Client: The target is a cupin domain-containing protein from Candidatus Bathyarchaeota archaeon.

Target sequence: MGFKLDEWGSFLKVGTGYATDVDGKWCSFLETKKGAYRGNHIHPCDQYTVLLGGSAMVVKEINGQLIEYPMTENEVHVTPKGVAHILVPLEDAILYEWWQGPFEAEPCPGVFDEYTKNRDGPSD

Starting nanobody, numbered sequentially along its chain: EVQLQASGGGLVQAGGSLRLSCAASGSNIRILKSAWYRQSPGKERELVAKSIGGRTAYADSVKGRFTISNDAAKNTVDLQMNSLKPEDTAVYYCNAAILIYTPDNMYTEDVWGQGTQVTVSS

In silico complex, binder last:
């Protein structure tokens, strides 16, 4: 069985998306509008992301520093478990994401304020 | 190695329809993006239709007549071609960005199918 349409997350200002379980892996196709963000949290498992169209970067907190990782279309980007991250589209972006397990996230308040202050988030 | 197999071409009268199909072979794969291109003699290959995460786009010359669709369970990408015209005569090629995932390796490949001839007679 391929994709099943699951419940939408908060997407009114951020963009549309859907998520499903495929072979024990939680995965999603996501649209993220320019002027929004996704993530801004920590996962207990590795996260994999592929930019399919548009432009985006992932910003990670590593050893107290914020490191920007521009995404290359069609390449797999890995965010290791325990790494705080935020997805920042530079243009409207289409992404595919999956995790080694169910989706769980821990908030990381105060870490990415520079990137969220002028952008719409999933809870907005 | 992941392969794309295209089928469904042939000869059809103007105004008729054909359905092209392109199947990806392999285990632990996922089609992430797909497209159909065509090439007429003496011309460069041109994009006809594409699909990315369920969003589609079409060349102006085929809008309203052609529909790209995919079946994730079968790992196929189809092109339904209606209201065919002689100028649609070409070799049609499918293309996909395919995620390959195994326990030890996760990467994408850009894969092309072999061409399938479509000939539209007047």
């Amino acid at each position: 069985m391929g994709f099943k349409l699951d419940e939408w997350g908060s997407f009114l200002k951020v963009g549309t998306g859907y998520a499903t379980d495929v072979d024990g892996k939680w995965c999603s196709f996501l649209e993220t509008k320019k002027g929004a963000y996704r993530g801004n949290h920590i996962h207990p498992c590795d996260q994999y992301t592929v930019l399919l169209g548009g432009s985006a970067m992932v910003v990670k907190e590593i050893n107290g520093q914020l490191i920007e990782y521009p995404m290359t279309e069609n390449e797999v980007h890995v965010t290791p478990k325990g790494v705080a991250h935020i997805l920042v589209p530079l243009e409207d972006a289409i992404l595919y994401e999956w995790w080694q397990g169910p989706f769980e996230a821990e908030p990381c308040p105060g870490v990415f304020d520079e990137y969220t202050k002028n952008r719409d988030g999933p809870s907005d | 190695e992941v392969q794309l197999q295209a089928s469904g071409g042939g000869l059809v009268q103007a105004g008729g329809s054909l359905r092209l199909s392109c199947a990806a072979s392999g285990s632990n794969i996922r089609i992430l993006k797909s497209a159909w291109y065509r090439q007429s003699p003496g011309k460069e290959r041109e994009l006809v239709a594409k699909s990315i995460g369920g969003r589609t786009a079409y060349a102006d010359s085929v809008k309203g007549r052609f529909t790209i669709s995919n079946d994730a369970a079968k790992n196929t990408v189809d092109l339904q071609m209606n209201s065919l015209k002689p100028e649609d005569t070409a070799v049609y090629y499918c293309n996909a960005a395919i995620l390959i995932y195994t326990p030890d390796n996760m990467y994408t490949e850009d894969v092309w199918g072999q061409g399938t001839q479509v000939t539209v007679s007047s």

Consultant: Every structure and binding outcome here is a prediction from a modelled interface, not a measurement.

Client: The first trial edits the binder with R30E/L32I/G53N. Arg30 rests on target Val22, Leu32 sits against target Val50, Leu52 and Tyr96, and Gly53 grazes target Phe29. Does the variant retain, exceed or fall short of the starting design's binding?

Consultant: It is predicted to fall far short, with no reliable placement on the target. A charge reversal, a branching change and a lost glycine arrive together, so their effects can't be separated.

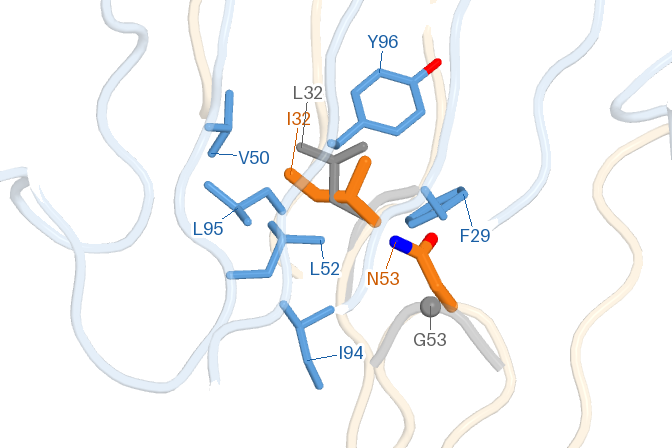
L32I and G53N near target Phe29, Val50, Leu52 and Tyr96, with old side chains gray, new ones orange and target residues blue. Dashes in these pictures mark polar contacts in a single prediction; the text goes by what most predictions agree on, which may be fewer bonds.

Client: In CDR1, Lys33 forms a salt bridge with target Glu73, hydrogen bonds to target Asn74, and meets target Leu52 through packing and a backbone hydrogen bond. In CDR3, Met106 touches target Tyr48 and Trp98. Is K33R/M106D likely to hurt the interaction?

Consultant: Yes, it likely hurts badly, and no dependable pose emerges. Arginine may not fit lysine's bonding geometry, while aspartate would bring a charge against aromatic rings.

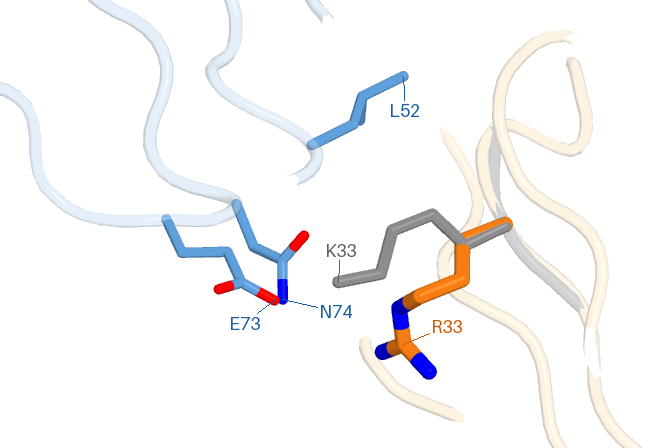
K33R beside target Leu52, Glu73 and Asn74.

Client: L32I/G53I/R55K changes Leu32 on its hydrophobic patch, Gly53 by target Phe29, and CDR2's Arg55, which pairs with target Glu31. Can I order it without worrying about losing binding?

Consultant: No, predicted binding drops sharply, and the new contacts are uncertain. Lysine keeps the charge, so its shorter reach or the shape of either isoleucine may be responsible.

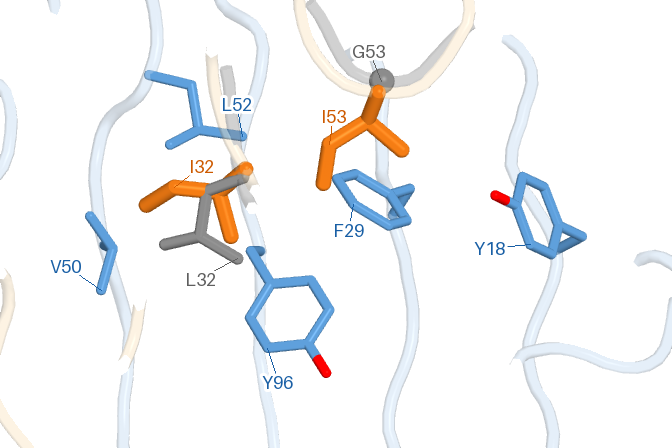
L32I and G53I with target Tyr18, Phe29, Leu52 and Tyr96.

Client: Gly54 in CDR2 has no lasting contact with the target. Will G54R let the binder engage more strongly?

Consultant: No, much less strongly in the prediction, which finds no convincing pose. No lost contact explains this. Perhaps, in this design, the loop needs glycine's flexibility or lacks room for arginine.

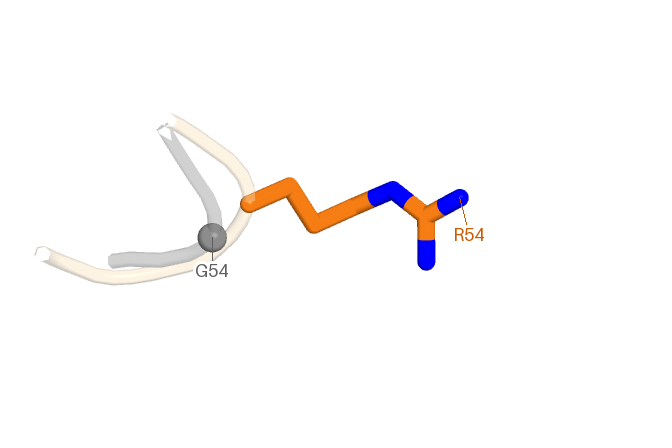
G54R, with no target residue near enough to draw.

Client: Leu32 lies against target Val50, Leu52 and Tyr96, while CDR3's Thr108 touches target Asn74 and hydrogen bonds to its backbone. Is L32G/T108V likely to make the binder stickier?

Consultant: No, it is predicted to be far less sticky, without a settled placement. Glycine removes a hydrophobic side chain and valine removes a hydroxyl, though neither loss is tested alone.

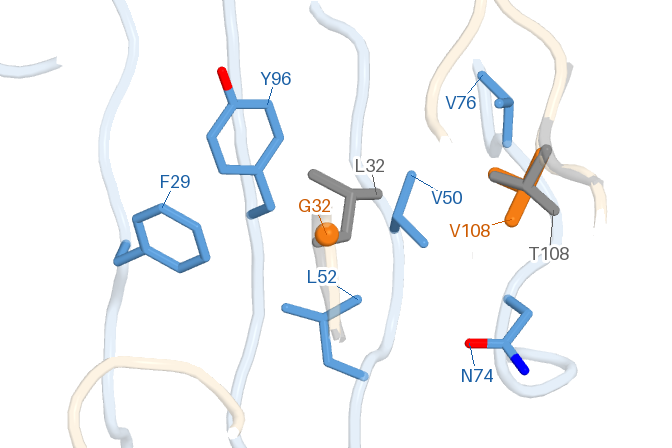
T108V and L32G near target Val50, Leu52, Asn74 and Tyr96.

Client: In CDR2, binder Ile52 nestles against target Leu52 and Ile94, and Gly53 skims target Phe29. Does I52V/G53P match, beat or trail the best design so far?

Consultant: Its computed binding trails by a wide margin, and its pose is doubtful. Valine may leave a gap, or proline may bend the loop unfavorably.

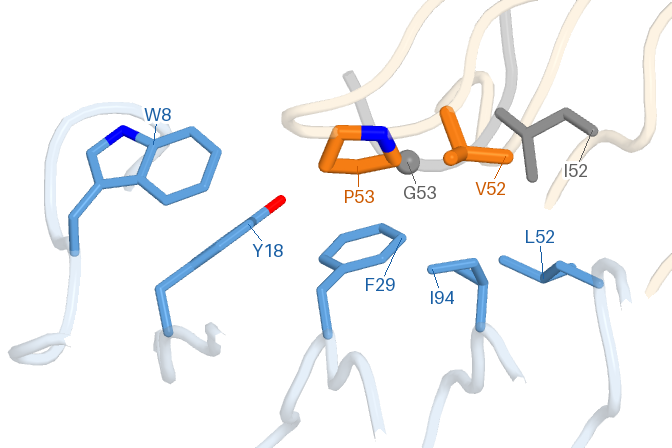
I52V and G53P with target Phe29, Leu52 and Ile94.

Client: Could you tell me whether K33L is likely to hurt? It replaces the lysine that bonds to target Leu52, Glu73 and Asn74.

Consultant: Yes, the expected harm is large, with no credible pose. As a lone edit, it points directly at binder position 33: leucine can pack, but its side chain offers neither charge nor hydrogen bonds, which probably explains the loss.

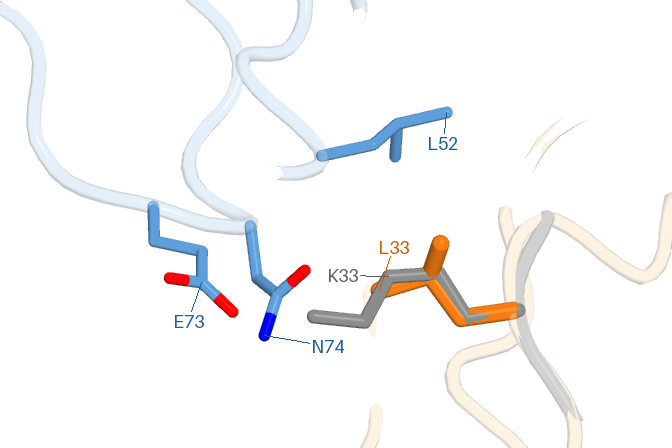
K33L beside target Leu52, Glu73 and Asn74.

Client: K33Y replaces that same lysine, the partner of target Glu73. Could I order this one and expect to keep binding?

Consultant: No, modelled binding falls steeply, and the placement is again unreliable. Tyrosine can hydrogen bond, but it is bulky and neutral, suggesting that the site prefers a slender, positive side chain.

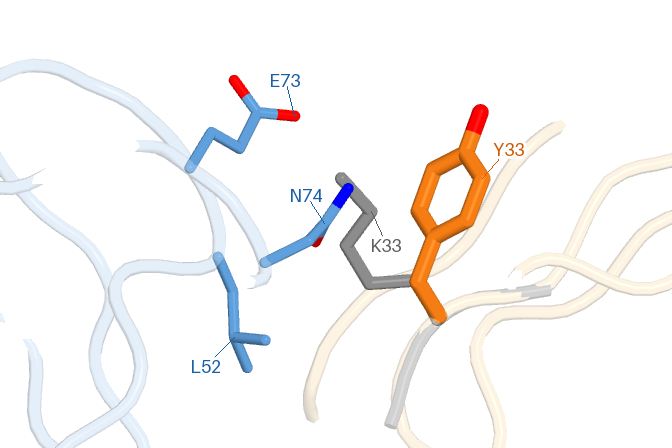
K33Y beside target Leu52, Glu73 and Asn74.

Client: Leu32 covers the patch around target Val50. In CDR3, Leu99 leans on target Trp98 and Tyr107 brushes target Val76. Will L32K/L99I/Y107G strengthen engagement?

Consultant: No, engagement is predicted to be much weaker, with no clear pose. Burying lysine on a hydrophobic patch could be costly, though the reshaped CDR3 may also contribute.

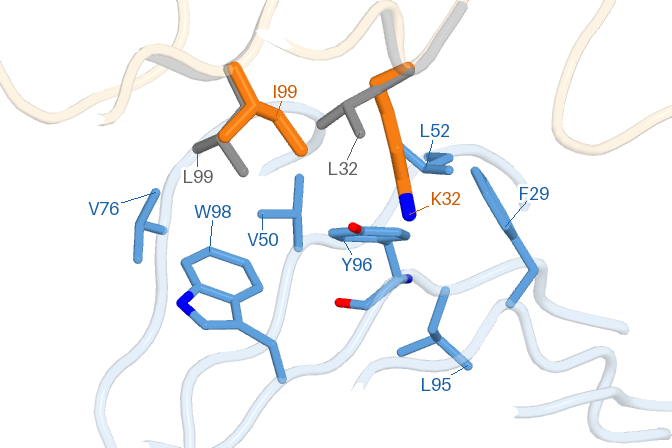
L32K and L99I near target Val50, Leu52, Tyr96 and Trp98.

Client: Binder Leu32 and Ile52 both touch target Leu52, and Tyr107 just reaches target Val76. Is L32W/I52L/Y107P likely to be stickier?

Consultant: No, it is expected to be far less sticky, and its contacts can't be trusted. Tryptophan may crowd the shared patch, leucine may fit it differently, or proline may distort CDR3.

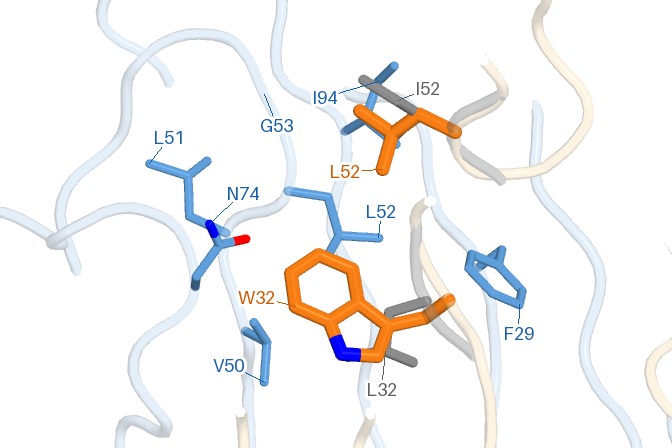
L32W and I52L with target Phe29, Val50, Leu52 and Ile94.

Client: L32W/M106F replaces Leu32, on target Val50, Leu52 and Tyr96, and Met106, on target Tyr48 and Trp98. Does binding hold, rise or fall?

Consultant: It falls a long way in the prediction, leaving no firm pose. Both replacements are hydrophobic, so size and shape may matter as much as oiliness.

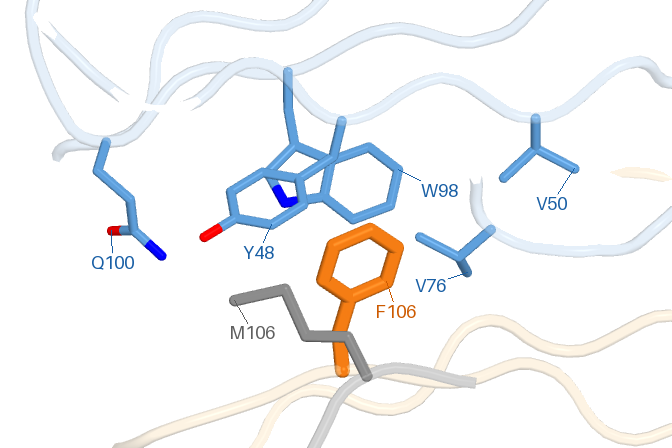
M106F near target Tyr48, Val76 and Trp98.

Client: Arg55 has its salt bridge to target Glu31, and Thr108 its hydrogen bond to the backbone of target Asn74. Would R55S/T108N hurt the interaction?

Consultant: Yes, the predicted damage is severe, with no dependable placement. Serine can't preserve the salt bridge, a plausible cause, but asparagine may share the blame. The starting design is still the best design so far.

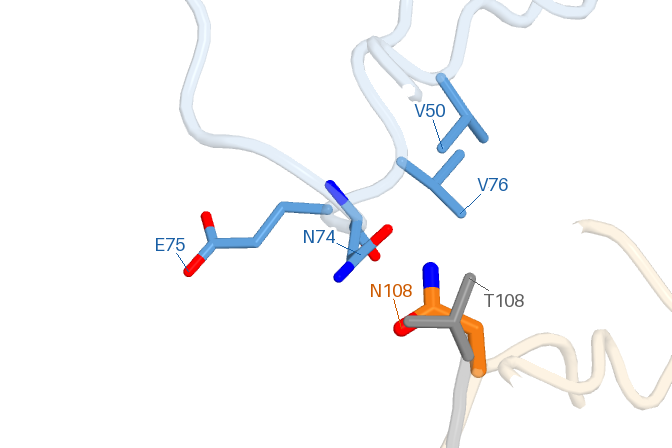
T108N near target Val50, Asn74 and Val76.

Client: Thr102 in CDR3 makes no consistent target contact. Can I order T102Y without fear of losing binding?

Consultant: Yes, binding is predicted to improve, and T102Y is carried forward. Tyr102 makes no consistent contact either, so direct contacts don't explain the gain. An effect on loop shape is possible.

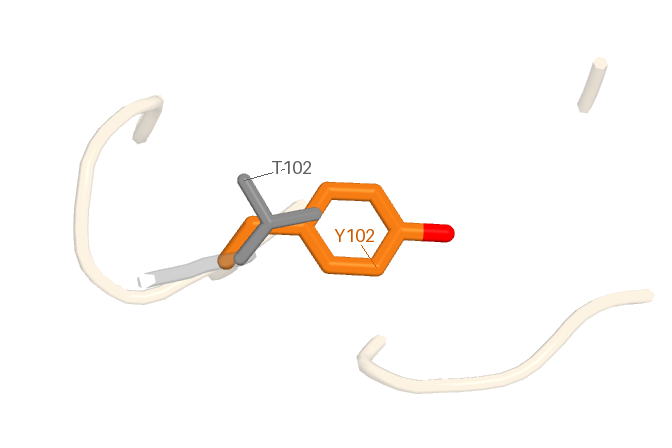
T102Y, with no target residue near enough to draw.

Client: On that background, K33L/Y107F changes the lysine bonded to target Leu52, Glu73 and Asn74, and the tyrosine grazing target Val76. Will it engage more strongly?

Consultant: No, far less strongly by prediction, and without a reliable pose. This echoes K33L alone, so losing lysine's polar bonds is probably explanation enough.

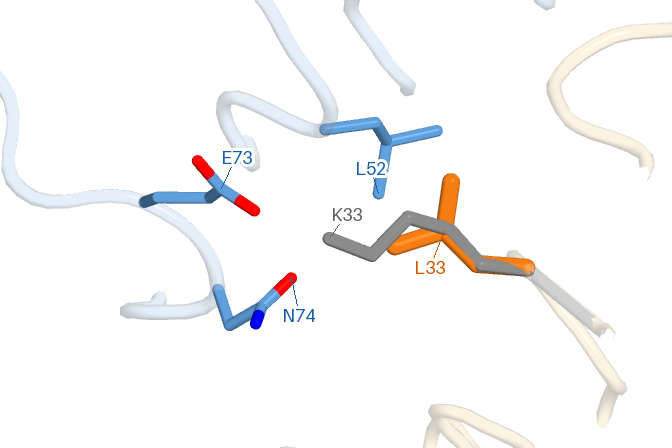
K33L with target Leu52, Glu73 and Asn74.

Client: Leu99 now touches target Tyr96 as well as Trp98. Leu32 keeps its hydrophobic patch, and Thr108 its bond to target Asn74. Is L32I/L99N/T108S likely to add stickiness?

Consultant: No, computed binding is much poorer, and the pose is unresolved. Polar asparagine seems ill suited to those aromatic rings. L32I also appears in two earlier losses, but never alone.

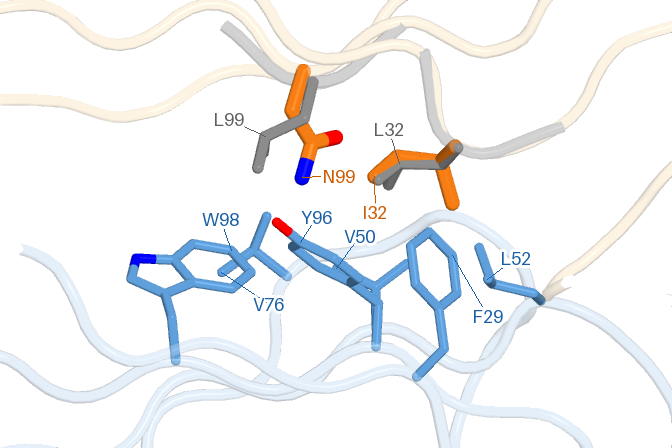
L32I and L99N near target Val50, Leu52, Tyr96 and Trp98.

Client: Arg55 now lies against target Trp8 and Ile94 while pairing with target Glu31, and Leu99 rests on target Tyr96 and Trp98. Does R55Y/L99M retain, exceed or fall short of the best design so far?

Consultant: Its predicted binding falls far short, with no trustworthy placement. Tyrosine gives up the positive charge, and flexible methionine may fit the rings less snugly. Either could account for it.

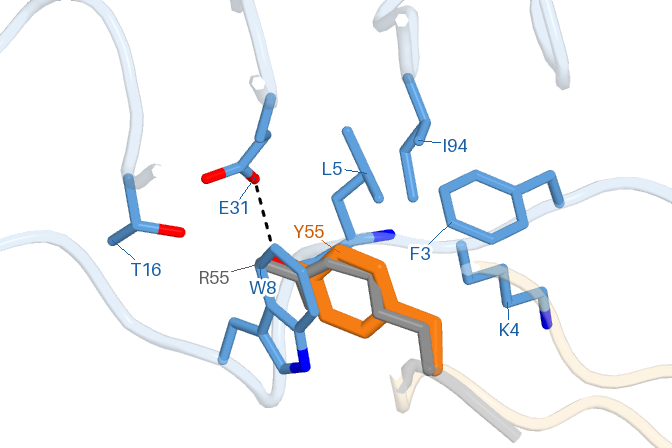
R55Y with target Phe3, Trp8, Glu31 and Ile94.

Client: Gly54 has no stable contact, CDR3's Ala97 grazes target Asn74, and Thr108 touches that residue and bonds to its backbone. Is G54R/A97L/T108I likely to hurt?

Consultant: No, it is predicted to help, and all three edits are kept. The binder shifts: Arg54 meets target Trp8, Leu97 rests on target Asn74, and Ile108 settles against target Val50, Val76 and Trp98. Lys33 gains packing with target Asn74, while target Lys25 gains a backbone hydrogen bond with binder Pro103 and contact with binder Met106. Arg30 leaves target Val22, and Met106 leaves target Tyr48.

Broader packing may outweigh threonine's lost hydrogen bond, but no single edit can take the credit. G54R alone fares badly in the starting design, so its effect seems to depend on context.

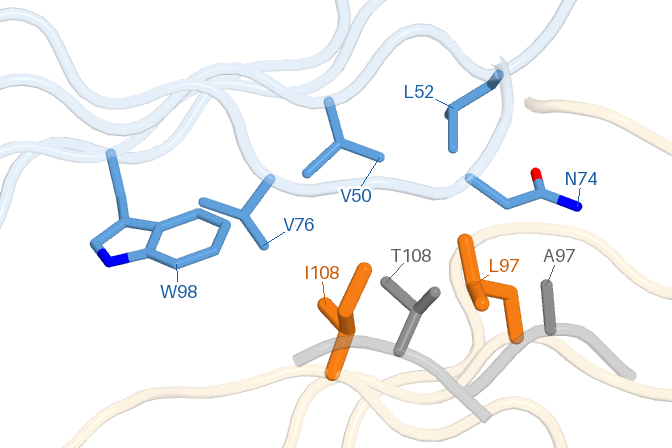
T108I and A97L near target Val50, Asn74, Val76 and Trp98.

Client: Lys50 in CDR2 has no regular target contact, and Asp110 in CDR3 only brushes target Asn74. Can I order K50L/D110N without worrying about binding?

Consultant: Yes, binding is expected to improve, and both edits stay. Leu50 lies against target Phe3, while Asn110 still only brushes target Asn74. Arg54 gains packing and a backbone hydrogen bond with target Tyr18, Arg55 adds packing with target Glu31, and Lys33 loses its packing with target Asn74. Leucine plausibly suits the phenyl ring, though removing aspartate's charge could also matter.

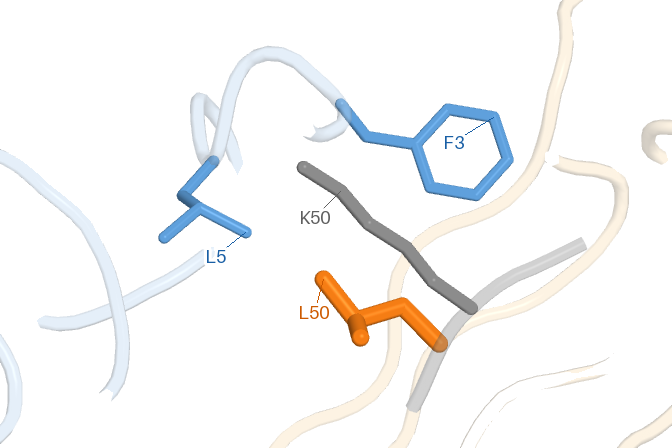
K50L near target Phe3 and Leu5.

Client: Which design is best overall?

Consultant: The one carrying K50L/G54R/A97L/T102Y/T108I/D110N. It has a confidently modelled interface and is predicted to bind far better than the start.

Its sequence is: EVQLQASGGGLVQAGGSLRLSCAASGSNIRILKSAWYRQSPGKERELVALSIGRRTAYADSVKGRFTISNDAAKNTVDLQMNSLKPEDTAVYYCNALILIYYPDNMYIENVWGQGTQVTVSS

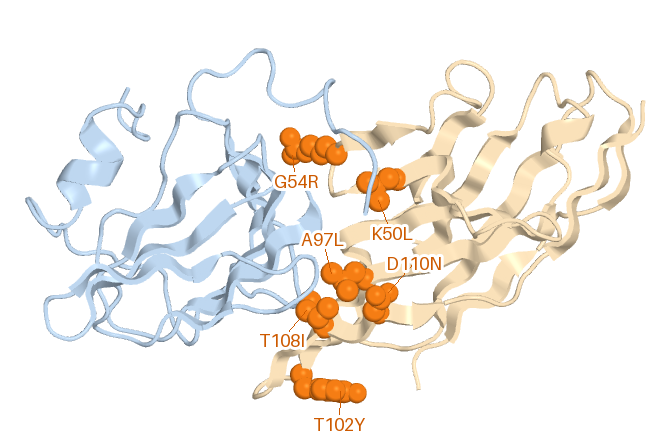
The whole final complex, with the target pale blue, the binder pale orange and side chains that differ from the start as orange spheres.

Client: What does this target want from a binder?

Consultant: The predictions favor medium-sized hydrophobic side chains against the target's strands: Leu32 on target Leu52 and Tyr96, Ile52 on target Leu52 and Ile94, and Leu99, Met106 and Ile108 around target Trp98. They also favor two positive anchors, Lys33 for target Glu73 and Arg55 for target Glu31, with single edits supporting only the lysine.

The predicted gains leave those anchors intact and mostly change positions that had little contact. Leu50 reaches target Phe3, Arg54 target Tyr18 and Leu97 target Asn74, each as part of a combination, while Tyr102 helps without a steady contact.

The predictions argue against replacing Lys33 or adding Arg54 alone. Less firmly, because those edits come in groups, they discourage reshaping Leu32, replacing binder Gly53 or Arg55, and putting polar or charged side chains at binder positions 99 and 106.